Engineer: The target is Major surface protein 3 from Burkholderiaceae: MSQQPTPDEGRQSQLEQMEAAVGHLQDSVRSQSIAAGAAKGLAFSLVETLGALIGDPDLPEHARSGYEALRDKVNELMAAPERP

The starting antibody Fv is: VH: EVQLVESGGGLVQPGGSLRLSCAASGFSLDYGSINWVRQAPGKGLEWVGEIIFFGPIKTTHYAESVKGRFTISRDDSKNSLYLQMNSLKTEDTAVYYCARSPPKDSDGKNDEDRKPPWGQGTTVTVSS VL: DIVMTQTPLSLSVTPGQPASISCKSSQSLVDFLGNNWFNWVLQKPGQSPQRLIYEASIRLSGVPDRFSGSGSGTDFTLKISRVEAEDVGVYYCMQFLEDRTFGQGTKLEIK

Here is the predicted structure of the unmutated complex.
């Protein structure tokens, strides 16, 4: 079992890229550097991309946990406050 | 030093086409948004459209007045953006600016928030 | 489209006196998180525009504290407590809720 490609350099780089993208989305929403409607569109695209990554049957479990945490963060960022 | 330099403006007849360039230096086009905004002579600012970069995701949005006629694109090899303007009208006459909106928190520590976030502009004149 | 209406369109102010600019939107600019997607932008003579205030009231770095923004929903106000010569230019309100829409601009001049 010498060549099992559990997270390789490419997958580690991809997780880091997704972390950066989610962080930049947060910063853009907080600073209003992009429109709210555009932020919703980007959030939807990120959630779909993360869902596709999570669905990879070859994905190691710790990478899956990382992508799931990021998806939860994007969904939480875009959630409306509860009404009083 | 962060810079945006617009170019490609000129005189064109109605119905013609023109491509504007926005050359970026001192920062990466990997994250954030670049907006095109125009200002007709003696008039206020009008948003034209934007391209938004978030890692592998790129989206574009356009004002209704230019939708279907203008297209924003990127040349990844040159760290440059283009505004392709087709079916030009006299109402498109303006100075065109590109402007960066970085994704960073605006707590005020980033010099980009203080500096003019926009280039110097390039003039487009649509006239017979 | 969201329409942004500024008043007044022009101001002449004696140095050291206050100034106030109003902006009204055709619909509420409060987002899904309870924040106002509303900015103030200044274009000084011969310069490109620059952002002054975001989320209706938060000043960007380097913006003097004599500038203050207030309001929520549809009614917004920019105040300058004591106008200085470097404050001349055209002030625009802008909404960021759905695409971007500028107000007509308010030209501030010194008497």
């Amino acid at each position: 079992m010498s060549q099992q490609p559990t997270p390789d350099e490419g997958r580690q780089s991809q997780l880091e890229q997704m972390e950066a993208a989610v962080g930049h989305l947060q910063d853009s929403v907080r600073s209003q550097s992009i429109a709210a409607g555009a932020a919703k569109g980007l959030a939807f695209s990120l959630v779909e991309t993360l869902g596709a990554l999570i669905g990879d049957p070859d994905l190691p479990e710790h990478a899956r946990s990382g992508y799931e945490a990021l998806r939860d963060k994007v969904n939480e960022l875009m959630a409306a406050p509860e009404r009083p | 030093e962060v810079q945006l330099v617009e170019s490609g403006g000129g005189l064109v007849q109605p119905g013609g086409s023109l491509r504007l360039s926005c050359a970026a230096s001192g920062f990466s086009l990997d994250y954030g948004s670049i907006n095109w905004v125009r200002q007709a002579p003696g008039k206020g600012l009008e948003w034209v459209g934007e391209i938004i970069f978030f890692g592998p995701i790129k989206t574009t949005h356009y004002a209704e007045s230019v939708k279907g006629r203008f297209t924003i694109s990127r040349d990844d090899s040159k760290n440059s953006l283009y505004l392709q303007m087709n079916s030009l009208k006299t109402e498109d006459t303006a100075v065109y600016y590109c402007a960066r909106s970085p994704p960073k928190d605006s707590d005020g520590k980033n010099d980009e928030d203080r500096k003019p976030p926009w280039g110097q502009g390039t003039t487009v004149t649509v006239s017979s | 489209d969201i329409v942004m209406t500024q008043t007044p369109l022009s101001l002449s102010v004696t140095p050291g006196q206050p100034a106030s600019i109003s902006c009204k939107s055709s619909q509420s600019l409060v987002d899904f998180l309870g924040n106002n997607w509303f900015n103030w932008v200044l274009q000084k003579p011969g310069q490109s525009p620059q952002r002054l205030i975001y989320e209706a009231s938060i000043r960007l770095s380097g913006v003097p504290d004599r500038f203050s923004g207030s309001g929520s929903g549809t009614d917004f106000t920019l105040k300058i407590s004591r106008v200085e010569a470097e404050d001349v230019g055209v002030y625009y309100c802008m909404q960021f809720l759905e695409d971007r829409t500028f107000g007509q601009g308010t030209k501030l001049e010194i008497k």

How does it sit?

Analyst: Every structure and binding outcome here comes from computation, not experiment. Numbering is sequential along each chain. Heavy-chain CDR-H2 lies against a largely hydrophobic target patch including Leu25, Ile34, Leu42 and Leu46. The light chain holds the target stretch from Ser31 to Gly37, with several hydrogen bonds to its backbone.

Engineer: After the heavy-chain F54L mutation, does binding go down?

Analyst: No, predicted binding goes up, making this the best design so far. Like the phenylalanine, leucine contacts target His24, Leu25 and Leu42, but it trades Ile34 for Ala21 and Leu46. Heavy-chain Pro56 and Thr59 also gain contacts with target Met18 and Leu42, respectively. The smaller side chain may let the loop settle between the helices.

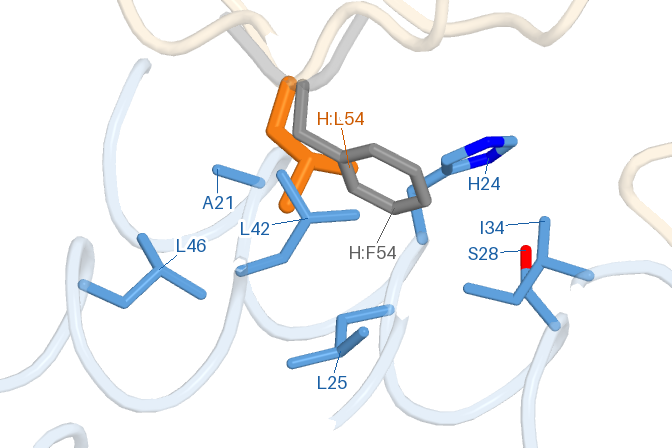
Heavy-chain F54L, old side chain gray and new orange, with target His24, Leu25, Leu42 and Leu46 in blue. Only one of the repeated predictions is pictured each time, with dashes for its possible hydrogen bonds; the text follows the consensus of the predictions, so the two can differ.

Engineer: Tell me whether heavy-chain Y31N + I57Q + S106F raises binding.

Analyst: It doesn't; predicted binding falls. Asn31 keeps target His24 but loses the tyrosine's contacts with Ala20 and Ala21. Gln57 exchanges target Leu46 for a hydrogen bond to Thr49, and Phe106 reaches target Arg30 and Ser31. The lost hydrophobic packing probably outweighs these additions.

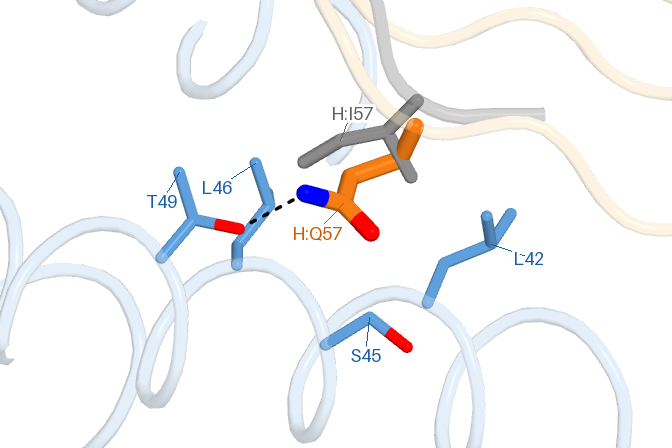
Heavy-chain I57Q with target Ser45, Leu46 and Thr49.

Engineer: Would you keep or drop heavy-chain Y31E + I52L + S106K with light-chain D99Y?

Analyst: Drop it; predicted binding suffers badly. Heavy-chain Glu31 only grazes target His24, giving up the ring's packing, a plausible cause. Heavy-chain Leu52 adds target Ala38, heavy-chain Lys106 finds no lasting partner, and light-chain 99 remains marginal.

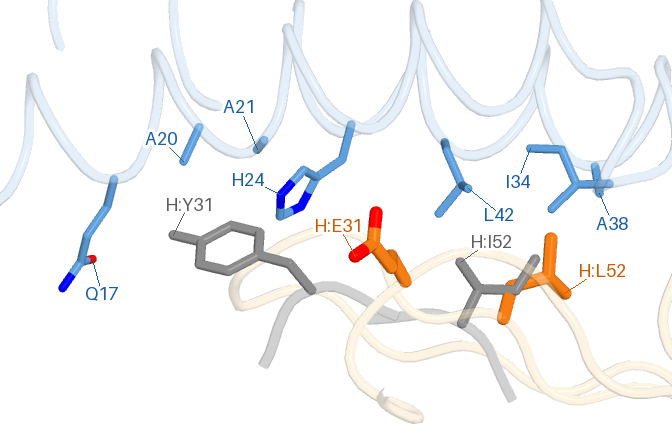
Heavy-chain I52L + Y31E with target Ala21, His24, Ile34 and Leu42.

Engineer: Does heavy-chain P56A + S101D with light-chain L97D make a weaker binder?

Analyst: No, modelled binding is about unchanged. Heavy-chain Ala56 loses target Met18, while heavy-chain Asp101 sits closer against target Ser33. Light-chain 97 still bonds to target Gly37 through its backbone, which may explain why such a different side chain is tolerated.

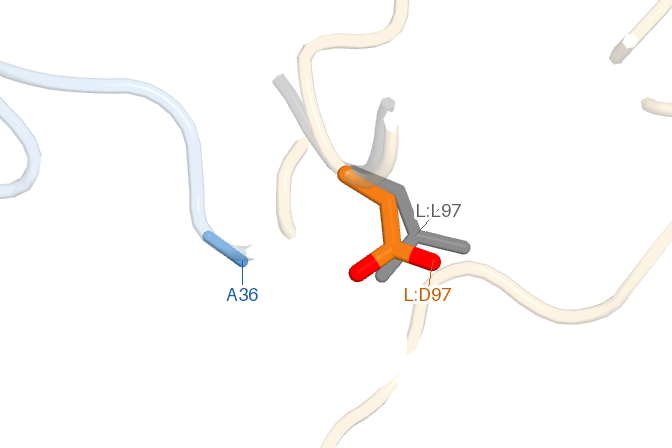
Light-chain L97D with target Ala36.

Engineer: Does heavy-chain L54I + T59M with light-chain F32E + N39Q improve binding, or is it a liability?

Analyst: Neither; it is predicted to be roughly neutral. On the heavy chain, Ile54 loses target Leu46 and Met59 adds target Gly41. Light-chain Glu32 trades most of the ring's packing along target Met78 to Pro81 for a salt bridge to Lys40, and light-chain Gln39 bonds to target Gln32's backbone. Gains and losses may cancel.

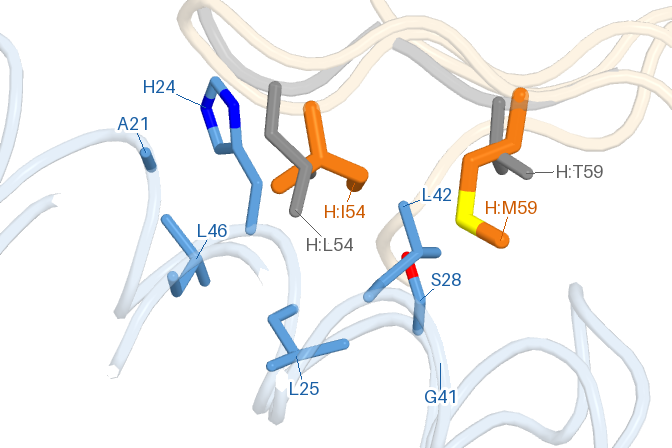
Heavy-chain L54I + T59M with target Leu25, Gly41, Leu42 and Leu46.

Engineer: Does the candidate with heavy-chain Y31W + L54G and light-chain F96W + R100G bind more tightly than the best design so far?

Analyst: No, it is predicted to bind far less tightly. No reliable pose emerges, so the new contacts are unknown. The glycines remove the heavy-chain leucine in the hydrophobic patch and the light-chain arginine bonded to target Ser33; either loss, or the bulky tryptophans, could be responsible.

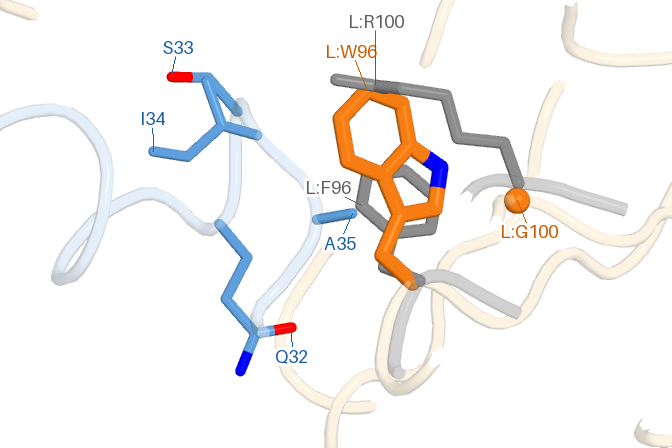
Light-chain F96W + R100G with target Gln32 through Ala35.

Engineer: After light-chain F96N + D99G + R100L, does binding go down?

Analyst: Yes, predicted binding drops sharply, and the antibody's placement is uncertain. Previously, Phe96 lies against target Gln32 and Ala35, Asp99 brushes target Ala35, and Arg100 bonds to target Ser33's backbone. Leucine's side chain cannot supply that bond, so losing the arginine is again a suspect.

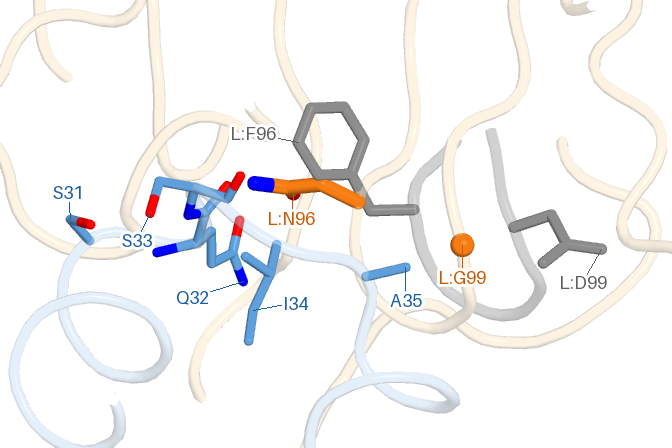
Light-chain F96N + D99G, overlaid on the earlier pose, with target Ser31 through Ala35.

Engineer: Say whether heavy-chain Y31F + F53L + S106R raises binding.

Analyst: It doesn't; computed binding is essentially flat. Phe31 preserves the contacts with target Ala20, Ala21 and His24, suggesting the hydroxyl is dispensable, and position 53 stays peripheral. Arg106 gains a salt bridge to target Asp27, while light-chain Phe32 loses target Ala80.

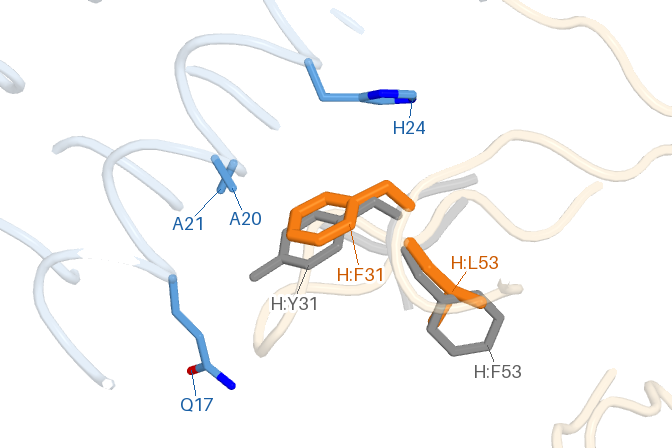
Heavy-chain Y31F + F53L with target Ala20, Ala21 and His24.

Engineer: Would you keep or drop heavy-chain Y31F + S101P with light-chain F96N?

Analyst: Keep it; predicted binding improves, so these join F54L. Heavy-chain Phe31 retains its contacts, and heavy-chain Pro101 rests against target Ser33, which the serine only grazes. Light-chain Asn96 replaces packing against target Gln32 with a hydrogen bond to its backbone, keeping Ala35 and Ala36. An amide plausibly suits this loop's exposed backbone, though no mutation can take sole credit.

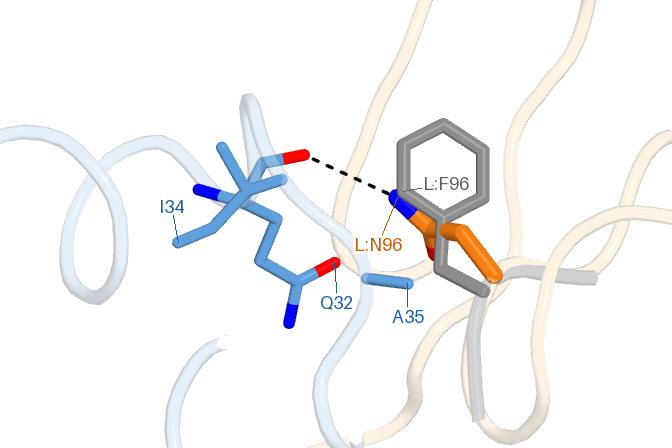
Light-chain F96N with target Gln32, Ile34 and Ala35.

Engineer: Does heavy-chain K104V make a weaker binder?

Analyst: No, expected binding is about the same. Both residues contact target Ser31, so the charge seems unnecessary.

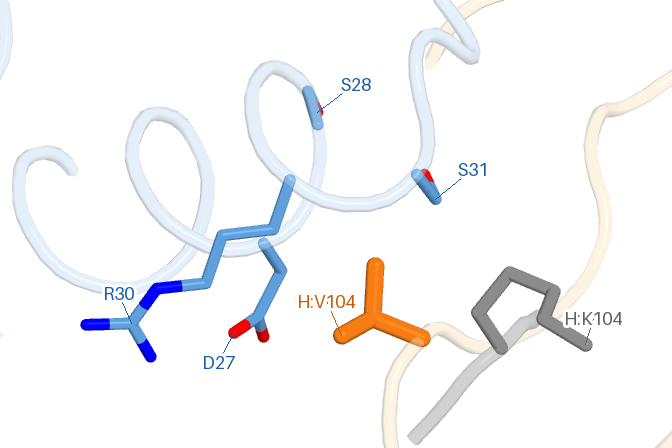
Heavy-chain K104V with target Asp27, Arg30 and Ser31.

Engineer: Is light-chain N36T an improvement or a liability?

Analyst: Neither; predicted binding hardly moves. Its hydrogen bond to target Gln32 uses the binder's backbone and survives. Light-chain Leu33 picks up target Met78 and Ala79 without evident benefit.

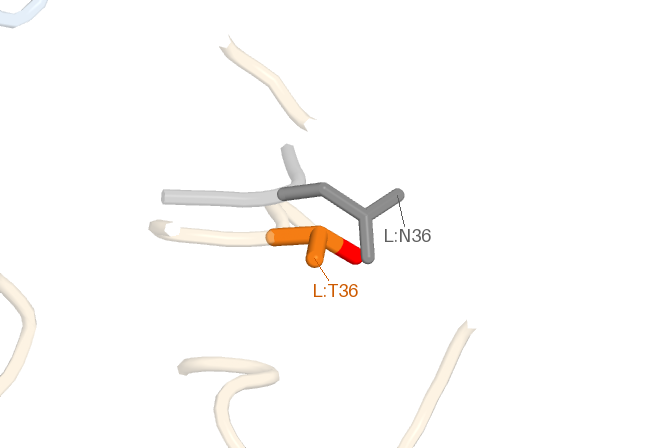
Light-chain N36T, with no target residue near enough to draw.

Engineer: Does heavy-chain G32S + P103V with light-chain N35Y + N36T bind more tightly than the best design so far?

Analyst: Yes, more tightly in the prediction, and all four carry forward. Heavy-chain Val103 meets target Asp27, where proline has no stable contact, and heavy-chain Lys104's backbone now bonds to target Ser31. Replacing proline may let CDR-H3 adjust. Heavy-chain Pro56 adds target Gln17, and light-chain Leu33 adds target Ala79. Heavy-chain Ser32 and light-chain Tyr35 remain peripheral, and N36T alone is neutral, but the cause isn't isolated.

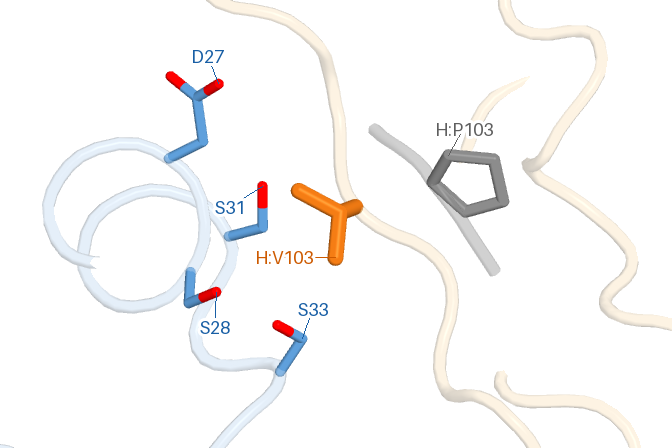
Heavy-chain P103V with target Asp27, Ser28 and Ser31.

Engineer: After heavy-chain E50L + I52E with light-chain L33I + W37H, does binding go down?

Analyst: Yes, predicted binding falls steeply, with no dependable pose to inspect. Heavy-chain Glu52 puts charge where isoleucine meets target Ile34 and Leu42, and light-chain His37 shrinks the ring covering target Gln32, Ala35 and Ala36. Both look costly, although the other two mutations may contribute.

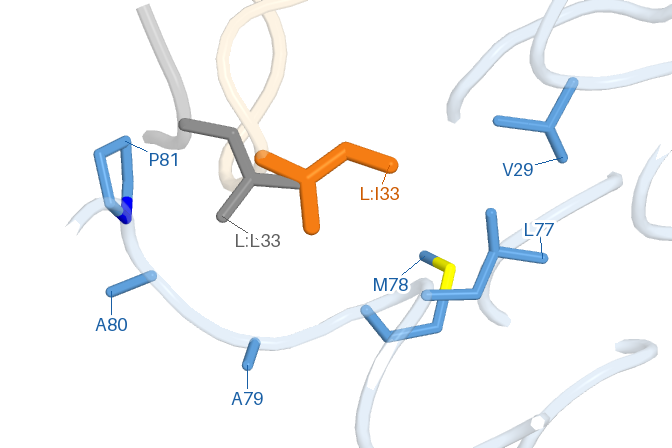
Light-chain L33I, overlaid on the earlier pose, with target Leu77 through Pro81.

Engineer: Tell me whether heavy-chain I57N raises binding.

Analyst: It doesn't; it lowers predicted binding. Asparagine loses the isoleucine's hold on target Ser45 and Leu46, and heavy-chain Pro56 loses target Met18. This position apparently needs hydrophobic packing, consistent with the candidate containing I57Q.

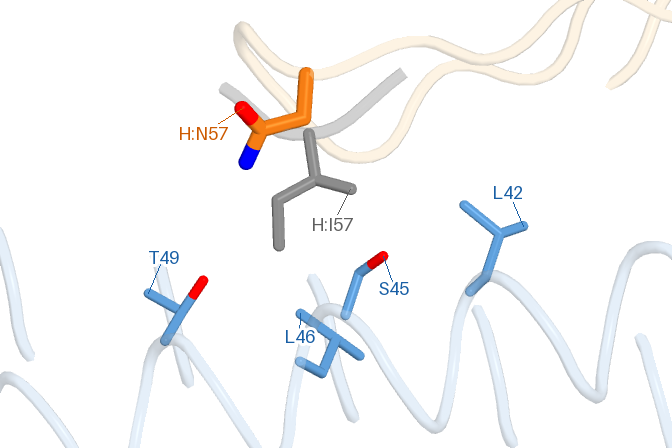
Heavy-chain I57N with target Leu42, Ser45 and Leu46.

Engineer: Would you keep or drop heavy-chain F31Y + D105N with light-chain L97R?

Analyst: Either way; modelled binding barely shifts, so the best design so far stands. Heavy-chain Tyr31 adds a hydrogen bond to target Gln17's backbone, heavy-chain 105 still only skims target Asp27, and light-chain 97 keeps its backbone bond to target Gly37.

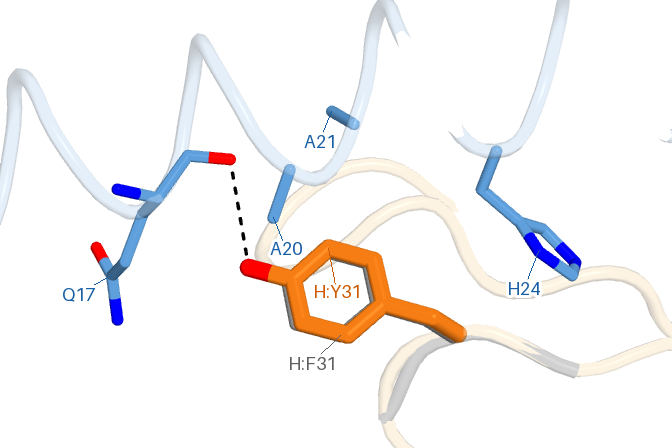
Heavy-chain F31Y with target Gln17, Ala20, Ala21 and His24.

Engineer: Which design is best overall?

Analyst: The one with heavy-chain Y31F + G32S + F54L + S101P + P103V and light-chain N35Y + N36T + F96N, predicted to bind far better than the start, with a confidently modelled interface: VH: EVQLVESGGGLVQPGGSLRLSCAASGFSLDFSSINWVRQAPGKGLEWVGEIIFLGPIKTTHYAESVKGRFTISRDDSKNSLYLQMNSLKTEDTAVYYCARPPVKDSDGKNDEDRKPPWGQGTTVTVSS VL: DIVMTQTPLSLSVTPGQPASISCKSSQSLVDFLGYTWFNWVLQKPGQSPQRLIYEASIRLSGVPDRFSGSGSGTDFTLKISRVEAEDVGVYYCMQNLEDRTFGQGTKLEIK

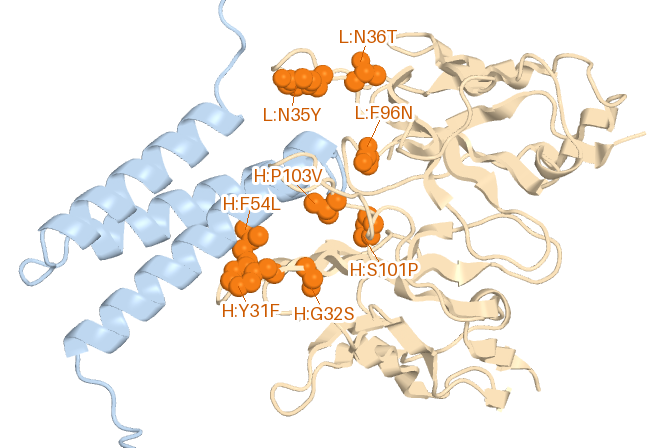
The final complex, target pale blue and binder pale orange, with changed side chains as orange spheres.

Engineer: What does this target want from a binder?

Analyst: Against its helices, the predictions favor hydrophobic heavy-chain residues: an aromatic ring at 31 and aliphatic side chains at 52, 54 and 57. Leu54 and Ile57 have the clearest support, from single mutations. Heavy-chain Pro101 and Val103 add packing near target Ser33 and Asp27, though each arrives with other changes.

Along target Ser31 to Gly37, they favor hydrogen bonds to the backbone, supplied by light-chain Arg51, Asn96 and Arg100, with light-chain Trp37 alongside. Light-chain 36 and 97 bond through their own backbones and tolerate the substitutions tried.

They argue against polar replacements at heavy-chain 57 and, less certainly, against losing the ring at heavy-chain 31, charging heavy-chain 52, removing the side chain at heavy-chain 54, or replacing light-chain Trp37 or Arg100.